Mutational analysis of a minibinder against a SnoaL-like protein

The binder covers a surface of a SnoaL-like domain-containing protein from Bacillales that is formed by helices, strands and loops and mixes aromatic side chains with polar and charged ones. All structures and binding outcomes here are computed predictions, and none is measured experimentally.

Target sequence: MTDATTKLSQEAEEVVKSFLLFMLEKDMDQWIELWDDNAVFEFPYAPQNYPSKIEGKPAIYNYIKDFPQKMDLFKFSVPHIHHAAASNHVIVEFECEGQVIATGLPYNQKYVSVIQIKDKKIIHYKDYWNPLVAIEAFGGSMESFLNRDHQFEN

Starting binder, 85 residues: DALDDLSADSRARADFLVEALRSDPDPDNIRRVARRVLELYPDPEDVRRVAQRVAETLNPRQARIFFQGLLENPDNGRFFFFFFF

Co-folded model of the target and the binder:
């Protein structure tokens, strides 16, 4: 591994760890400073009519700024960070334990994040999470969701 | 205030929905308000703001009914009311 590749990997690890730390601390003002001005935040497993991506640092901040009032995150697992040797990309596996504040129901999510990082800034973040976990945390049910085409209109 | 980013007309609609729910927090009315939020607010970000404002007036059991109403509406996959991380 070259010195330049090692430095990029260390910078990516620092950004990922800061990302998770600021989420736990509910410090969205420092969290947003991890992002490039023209960054893209994507949700590839979001349901078809959910916004699939958000472009630009101001829009990303507007999306996340109220998250601490909606979701109470208790902890993250130790992230497993996978580096491409000659790339500004990392793939991160981690989990959270938390709760939706409004419903009081658990939100225990497993994540895969595919992240492009340049000059210690996130330029593109693909945020893979399980939407069925989210549905259940808001009081929905897997059974009702799976049957929606046959029963919801009754 | 979560509603400060809405237009005056959109804010007045949200205030009306909140007041209707305060006046009648019956489960059937809670589900009806959830349906109305999706009908009145096509912009996902506005749905998120208004849903948050409505949920703040509810206890956890009522909030579950409200969010179930959002999820059971025919447009439920269209406007998830909280953007997740």
């Amino acid at each position: 591994m070259t010195d330049a590749t090692t430095k990029l990997s260390q910078e990516a690890e620092e950004v990922v760890k800061s990302f998770l730390l600021f989420m736990l601390e509910k410090d969205m003002d420092q969290w947003i400073e991890l992002w490039d001005d023209n960054a893209v935040f994507e949700f590839p497993y979001a349901p078809q009519n959910y916004p699939s991506k958000i472009e630009g640092k101001p829009a990303i901040y507007n999306y996340i700024k109220d998250f601490p009032q909606k979701m109470d995150l208790f902890k993250f697992s130790v992230p497993h960070i996978h580096h491409a040797a000659a790339s500004n990309h990392v793939i991160v596996e981690f989990e959270c334990e938390g709760q939706v504040i409004a419903t009081g129901l658990p939100y225990n999510q497993k994540y895969v994040s595919v992240i492009q990082i340049k000059d210690k800034k996130i330029i593109h973040y693909k945020d893979y999470w399980n939407p069925l976990v989210a549905i259940e945390a808001f009081g929905g049910s897997m059974e009702s969701f799976l049957n929606r085409d046959h029963q919801f209109e009754n | 205030d979560a509603l400060d980013d809405l237009s005056a007309d959109s804010r007045a609609r949200a205030d009306f929905l909140v007041e209707a729910l305060r006046s009648d927090p019956d489960p059937d009315n809670i589900r009806r308000v959830a349906r109305r939020v999706l009908e009145l607010y096509p912009d996902p970000e506005d749905v998120r703001r208004v849903a948050q404002r409505v949920a703040e007036t509810l206890n956890p059991r009522q909030a579950r009914i409200f969010f179930q109403g959002l999820l059971e509406n025919p447009d439920n996959g269209r406007f998830f009311f909280f953007f997740f991380f």

Target residues are labelled as such, and all others belong to the binder. Initially, helix 4 lies across target A102, T103, I135 and F138, while the terminal F84 and F85 reach largely aromatic sites. Each mutant is built on and compared with the current lead, the best design so far, and only improvements are carried forward.

F81->Q, in helix 5, improves predicted affinity over the starting design. The phenylalanine has no stable partner, whereas glutamine rests against target Y50 and P51, and Q52 and A55 gain contacts with target K70. A slimmer, polar residue may seat the helix better. This mutant becomes the current lead.

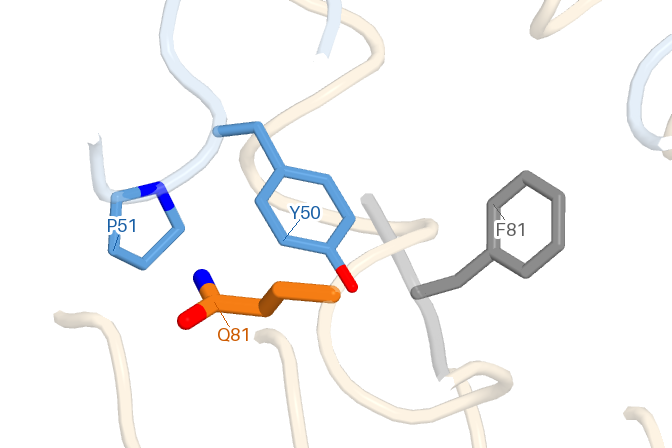
F81->Q near target Y50 and P51, with the old side chain gray, the new one orange and target residues blue. Each close-up shows one of several predicted models, with close polar atoms joined by dashes; the text goes by what most predictions agree on, which may be fewer bonds.

With R48->K, F67->Y, L71->H and E72->R, the modelled interaction is strongly disfavoured, and no reliable complex emerges. In the current lead, R48 of helix 3 forms a salt bridge with target D66, while F67 and L71 of helix 4 cover target F138 and I135. Added polarity may spoil that hydrophobic patch, although no mutation is isolated.

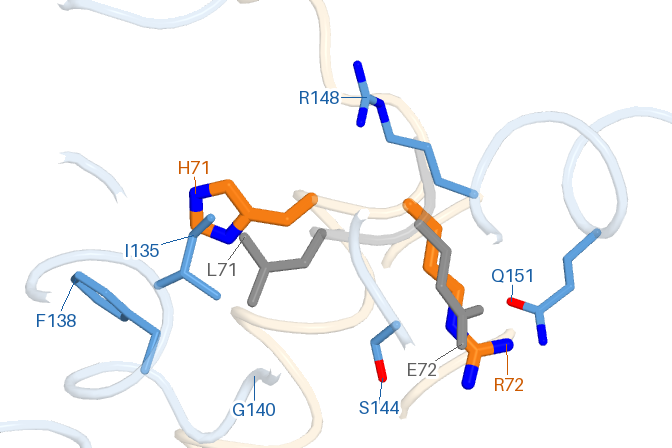
E72->R and L71->H, overlaid on the earlier pose near target I135, F138, S144 and R148.

The predicted interface for R35->N, in helix 2, is worse than that of the current lead. Arginine only grazes target Q151 and F152, and asparagine makes no lasting contact. The cost may be indirect, since R48 loses its hydrogen bonds to target N62.

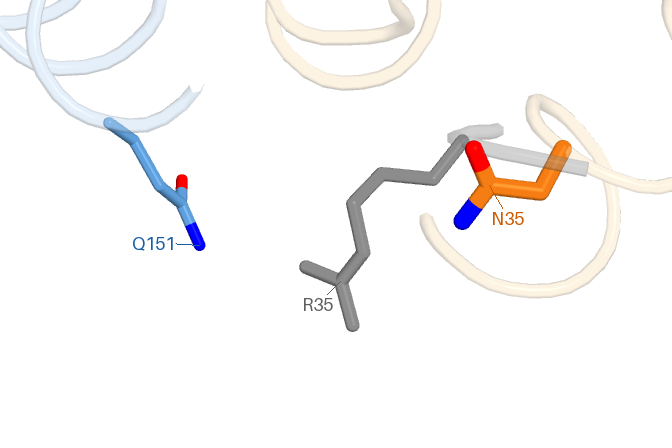
R35->N near target Q151.

For D1->G, the model expects binding to fall. Neither residue engages the target from the N-terminus, so local contacts offer no explanation. R48 again loses its hydrogen bonds to target N62 and approaches the like charge of target K70.

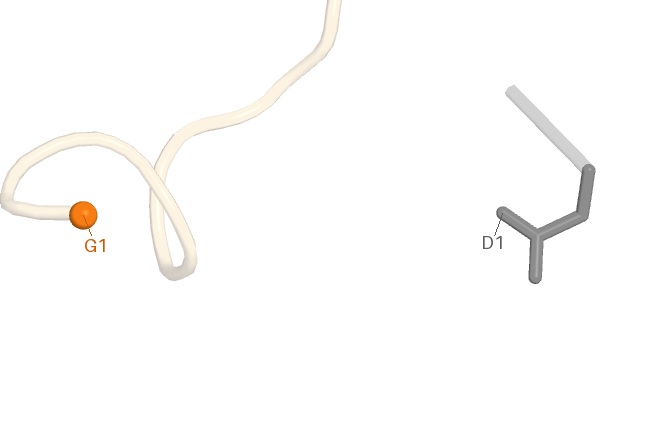
D1->G, with no target residue close enough to draw.

After A2->F, E45->F, Q52->F and F83->L, the binder is predicted to bind tighter, in a shifted pose. Near the N-terminus, F2 newly meets target D66, Q69 and K70. On helix 3, F45 lies against target Y63 where glutamate made little contact, and F52 trades hydrogen bonds for packing with target K70 and F138. L83, on helix 5, retains contact with target F138. Broader nonpolar coverage plausibly explains the gain, and all four mutations are kept.

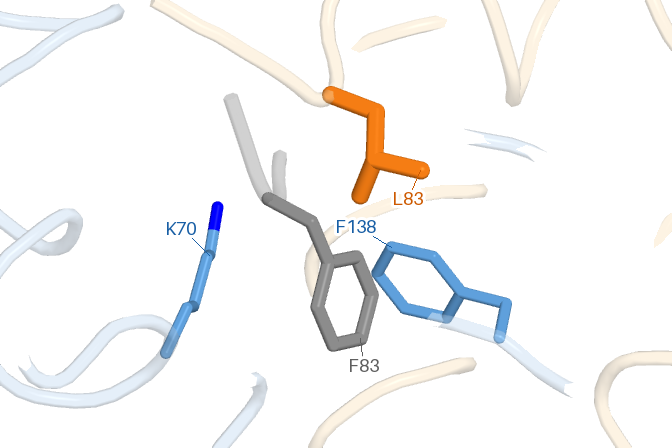
F83->L near target K70 and F138.

Swapping in D1->G and R48->M gives a stronger predicted binder. Position 1 still has no partner. Arginine sat against target Y63 and the positive target K70, whereas neutral methionine only brushes target D66 and K70, and the F82 backbone gains a hydrogen bond to that lysine. Because D1->G alone was unfavourable earlier, relief of charge repulsion is the likelier cause. Both mutations join the current lead.

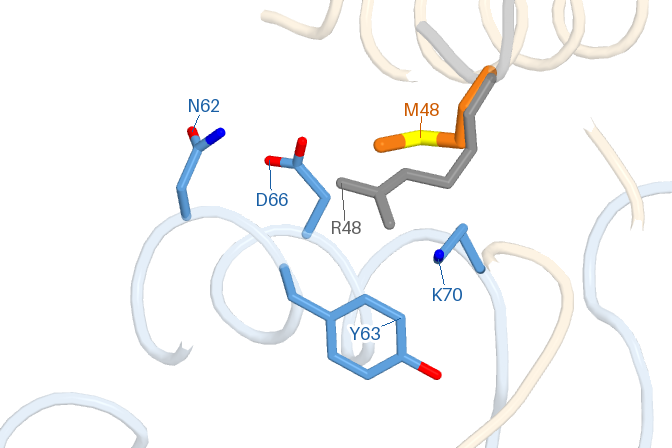
R48->M near target N62, Y63, D66 and K70.

F45->V with L83->A brings a large decline in predicted affinity. Packing against target Y63 and F138, respectively, disappears. Both replacements are nonpolar but appear too short to reach these rings.

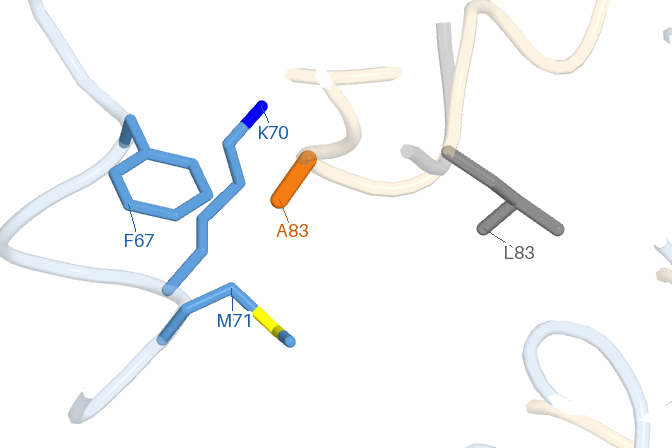
L83->A near target F67, K70 and M71.

Under F45->L, R64->T, N76->I and F82->Y, the computed interaction is heavily disfavoured, with no dependable placement. In the current lead, both phenylalanines contact target Y63, R64 on helix 4 hydrogen bonds to the target T103 backbone, and N76 on helix 5 touches target R148. Disruption at any of these sites could contribute.

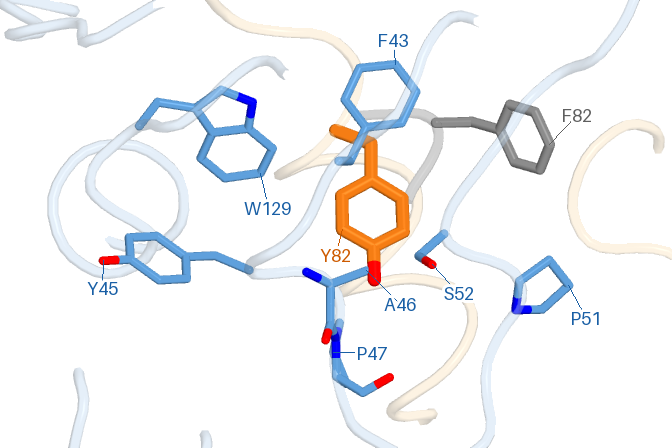
F82->Y, overlaid on the earlier pose near target F43, P47 and W129.

The modelled interface for L71->V with N73->A is much worse. The shorter valine scarcely reaches target I135, and loop residue 73 loses marginal contacts with target R148 and Q151. Q68 also loses its hydrogen bond to the target G139 backbone, suggesting that helix 4 sits less snugly.

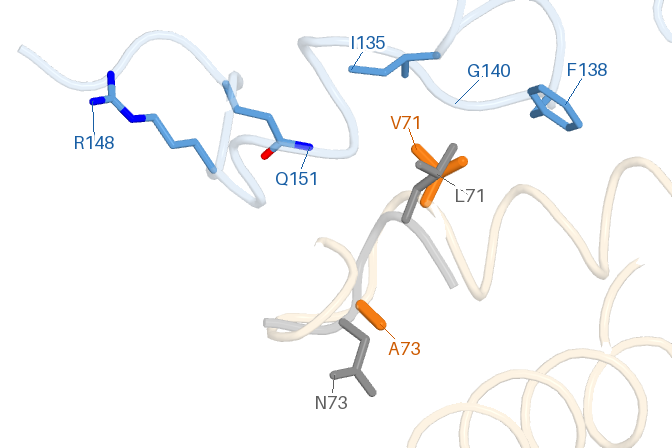
L71->V and N73->A near target I135, F138, R148 and Q151.

For F67->Q with F82->M, binding is expected to fall sharply. The mutant has no well-defined bound position. It lacks one ring that covered target T103 and F138 and another that met target Y63, so two separate patches may be weakened at once.

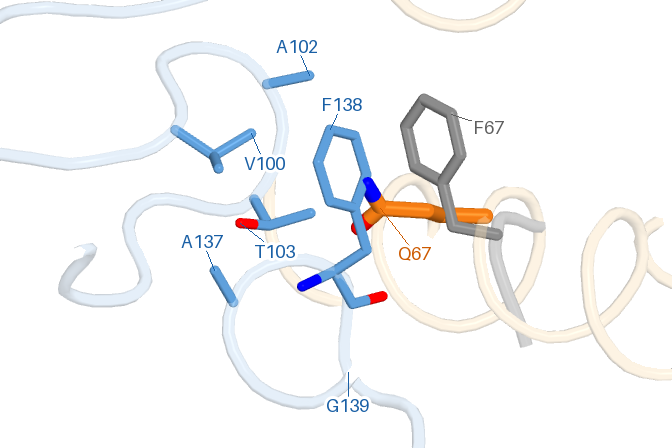
F67->Q, overlaid on the earlier pose near target A102, T103 and F138.

After R35->K and F82->I, the binder is predicted to bind more loosely. Position 35 stays off the interface. Isoleucine only skims target Y63, and the backbone hydrogen bond to target K70 is gone. A branched side chain may be a poor substitute for a flat ring beside this tyrosine.

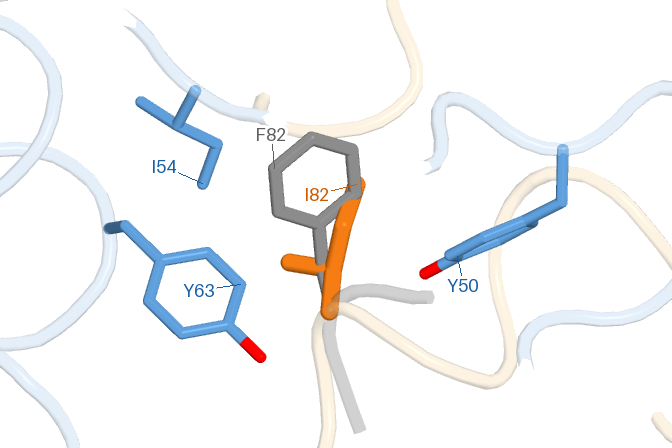
F82->I near target Y50, I54 and Y63.

Introducing Q68->N, L71->K and N73->Q yields a far weaker predicted binder. N68 keeps the hydrogen bond to target G139, K71 adds bonds to the backbone of target I135 and F138, and position 73 loses only faint contacts, so local contacts explain little. Placing a charge on a hydrophobic patch may be costly. Elsewhere, F80 loses target W129 and I135, and F84 loses target Y107.

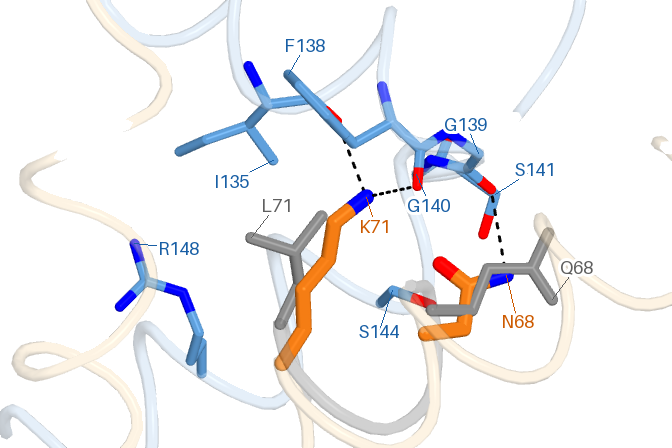
L71->K and Q68->N near target I135, F138 and G139.

D5->M, F52->L, P74->K and L83->T together cause a steep decline in computed affinity. The N-terminal loop loses the D5 salt bridge to target K65, and positions 52 and 83 both leave target F138, while loop residue 74 still touches target R148. Reduced packing from positions 52 and 83 is one plausible cause.

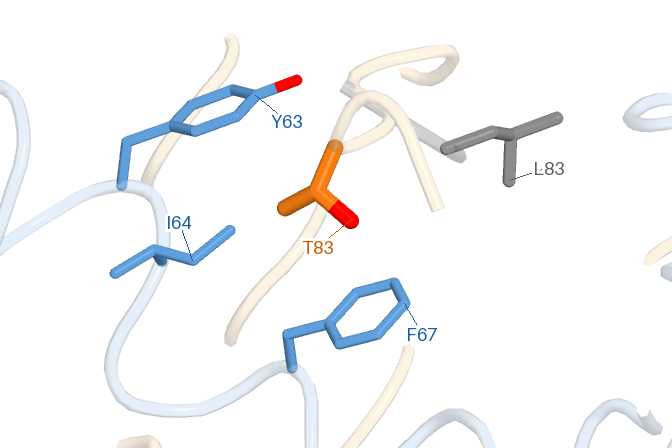
L83->T near target Y63, I64 and F67.

With E72->S and R78->K, the predicted interaction is essentially unaffected, and the current lead stands. Serine loosens the contact with target S144, and lysine, on helix 5, gives up a slight touch on target Y50. These contacts appear to contribute little.

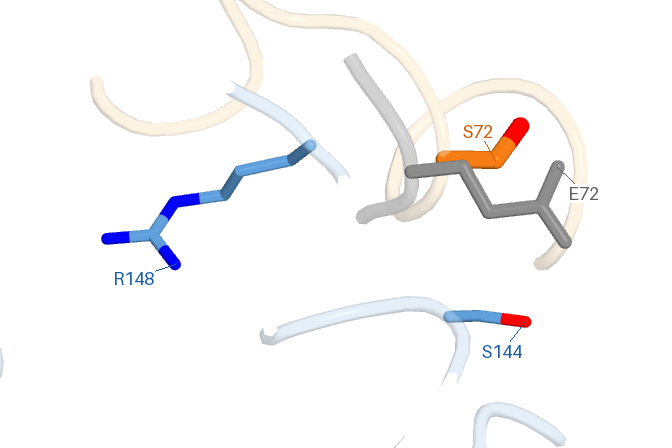
E72->S near target S144 and R148.

The computed interface for F52->N, E72->D, P74->E and F82->M is far worse. N52 keeps target K70 but loses target F138, while M82 leaves target Y63 and K70 for target F138. Positions 72 and 74 draw back from target S144 and R148. The loss of two aromatic rings may matter most, although the effects cannot be separated.

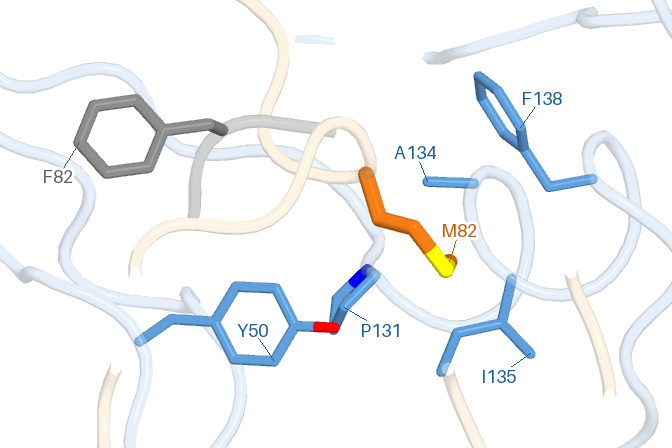
F82->M near target Y50, I135 and F138.

For G77->Y with L83->Y, both in helix 5, the model expects binding to drop. Y77 reaches target I135, where glycine only grazed target Y50, and Y83 exchanges target F138 for target Y63, F67 and K70. Meanwhile F2 leaves target D66, Q69 and K70. The added bulk seems to rearrange the interface at the expense of existing contacts.

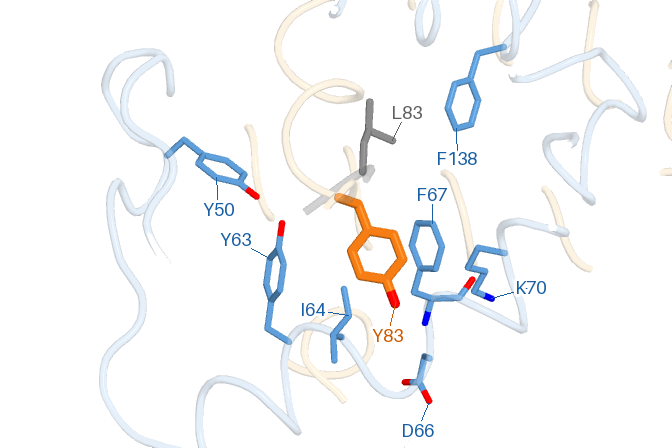
L83->Y near target Y63, F67, K70 and F138.

After D5->N, N59->T and F84->N, the binder is predicted to bind tighter. N5 gives up the salt bridge to target K65, and loop residue 59 remains unengaged. F84 lay against target Y107, W129, A134 and F138, whereas N84 hydrogen bonds to target Y107 and Y111 and still touches target W129. An amide can satisfy tyrosine hydroxyls as a phenyl ring cannot, which may explain the gain, though it is not tested alone. All three mutations are kept.

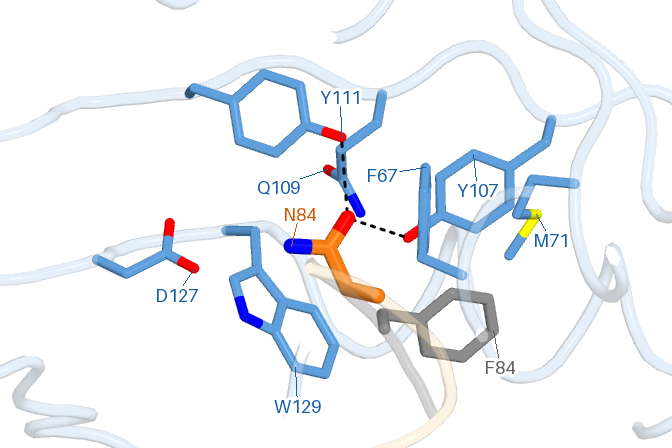
F84->N near target Y107, Y111 and W129.

Swapping in A63->V, on helix 4, leaves a much weaker predicted binder. Alanine touches target A102, and valine also reaches target T103, but P60 and R64 lose their packing against that threonine. The extra bulk probably wedges a close-fitting helix away.

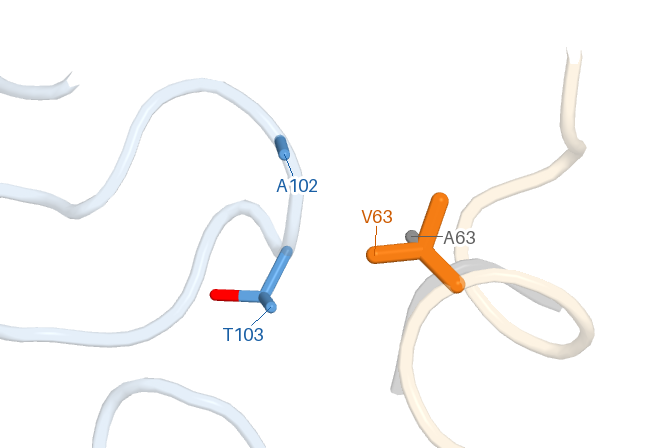
A63->V near target A102 and T103.

A12->E, N76->P and F79->L produce a large decline in predicted affinity, with no credible complex. In the current lead, A12 on helix 1 and F79 on helix 5 lack stable target contacts, and N76 only brushes target F145 and R148. Contacts therefore do not explain the result, but proline may distort helix 5, or the other mutations may disturb the fold.

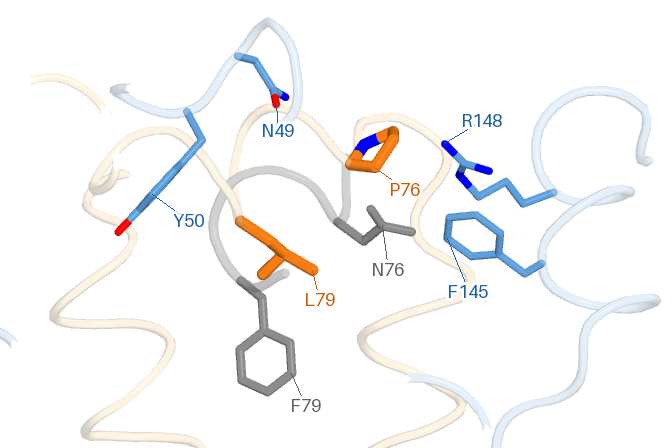
N76->P and F79->L, overlaid on the earlier pose near target N49, Y50, F145 and R148.

The best design carries D1->G, A2->F, D5->N, E45->F, R48->M, Q52->F, N59->T, F81->Q, F83->L and F84->N. It is predicted to bind far better than the start, with a confidently modelled interface.

Final sequence: GFLDNLSADSRARADFLVEALRSDPDPDNIRRVARRVLELYPDPFDVMRVAFRVAETLTPRQARIFFQGLLENPDNGRFFQFLNF

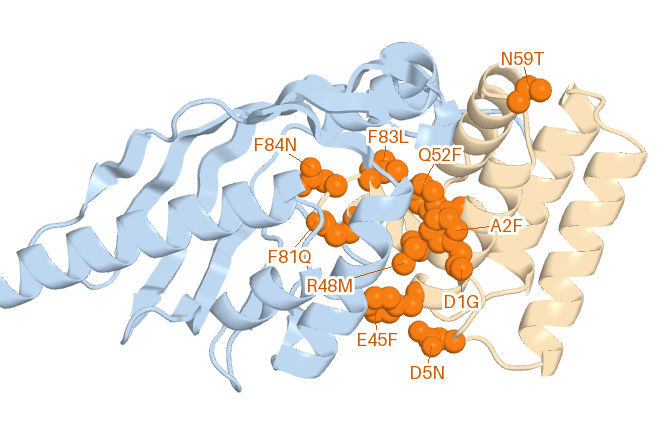
The final complex, with the target pale blue, the binder pale orange and side chains that differ from the start as orange spheres.

The predictions favour a binder whose C-terminal segment combines hydrophobic packing with selected polar residues. F85 sits among target F19, M23, F67 and F94, and F80 against target W129 and I135, although neither is varied. Between them, the preferred residues are glutamine at 81, phenylalanine at 82 beside target Y63, mid-sized leucine at 83 on target F138, and asparagine at 84 bonding to target Y107 and Y111. Around target Y63 and K70, the models favour aromatic residues at 2, 45 and 52 and a neutral one at 48. Helix 4 fares best with small A63, hydrophobic F67 and L71, and R64 and Q68 bonding to the target backbone.

Many of these preferences are inferred from grouped mutations. On that basis, the predictions argue against extra bulk at 63, polar residues at 67 and 71, removal of the rings at 45, 52 and 82, small residues or tyrosine at 83, and proline in helix 5.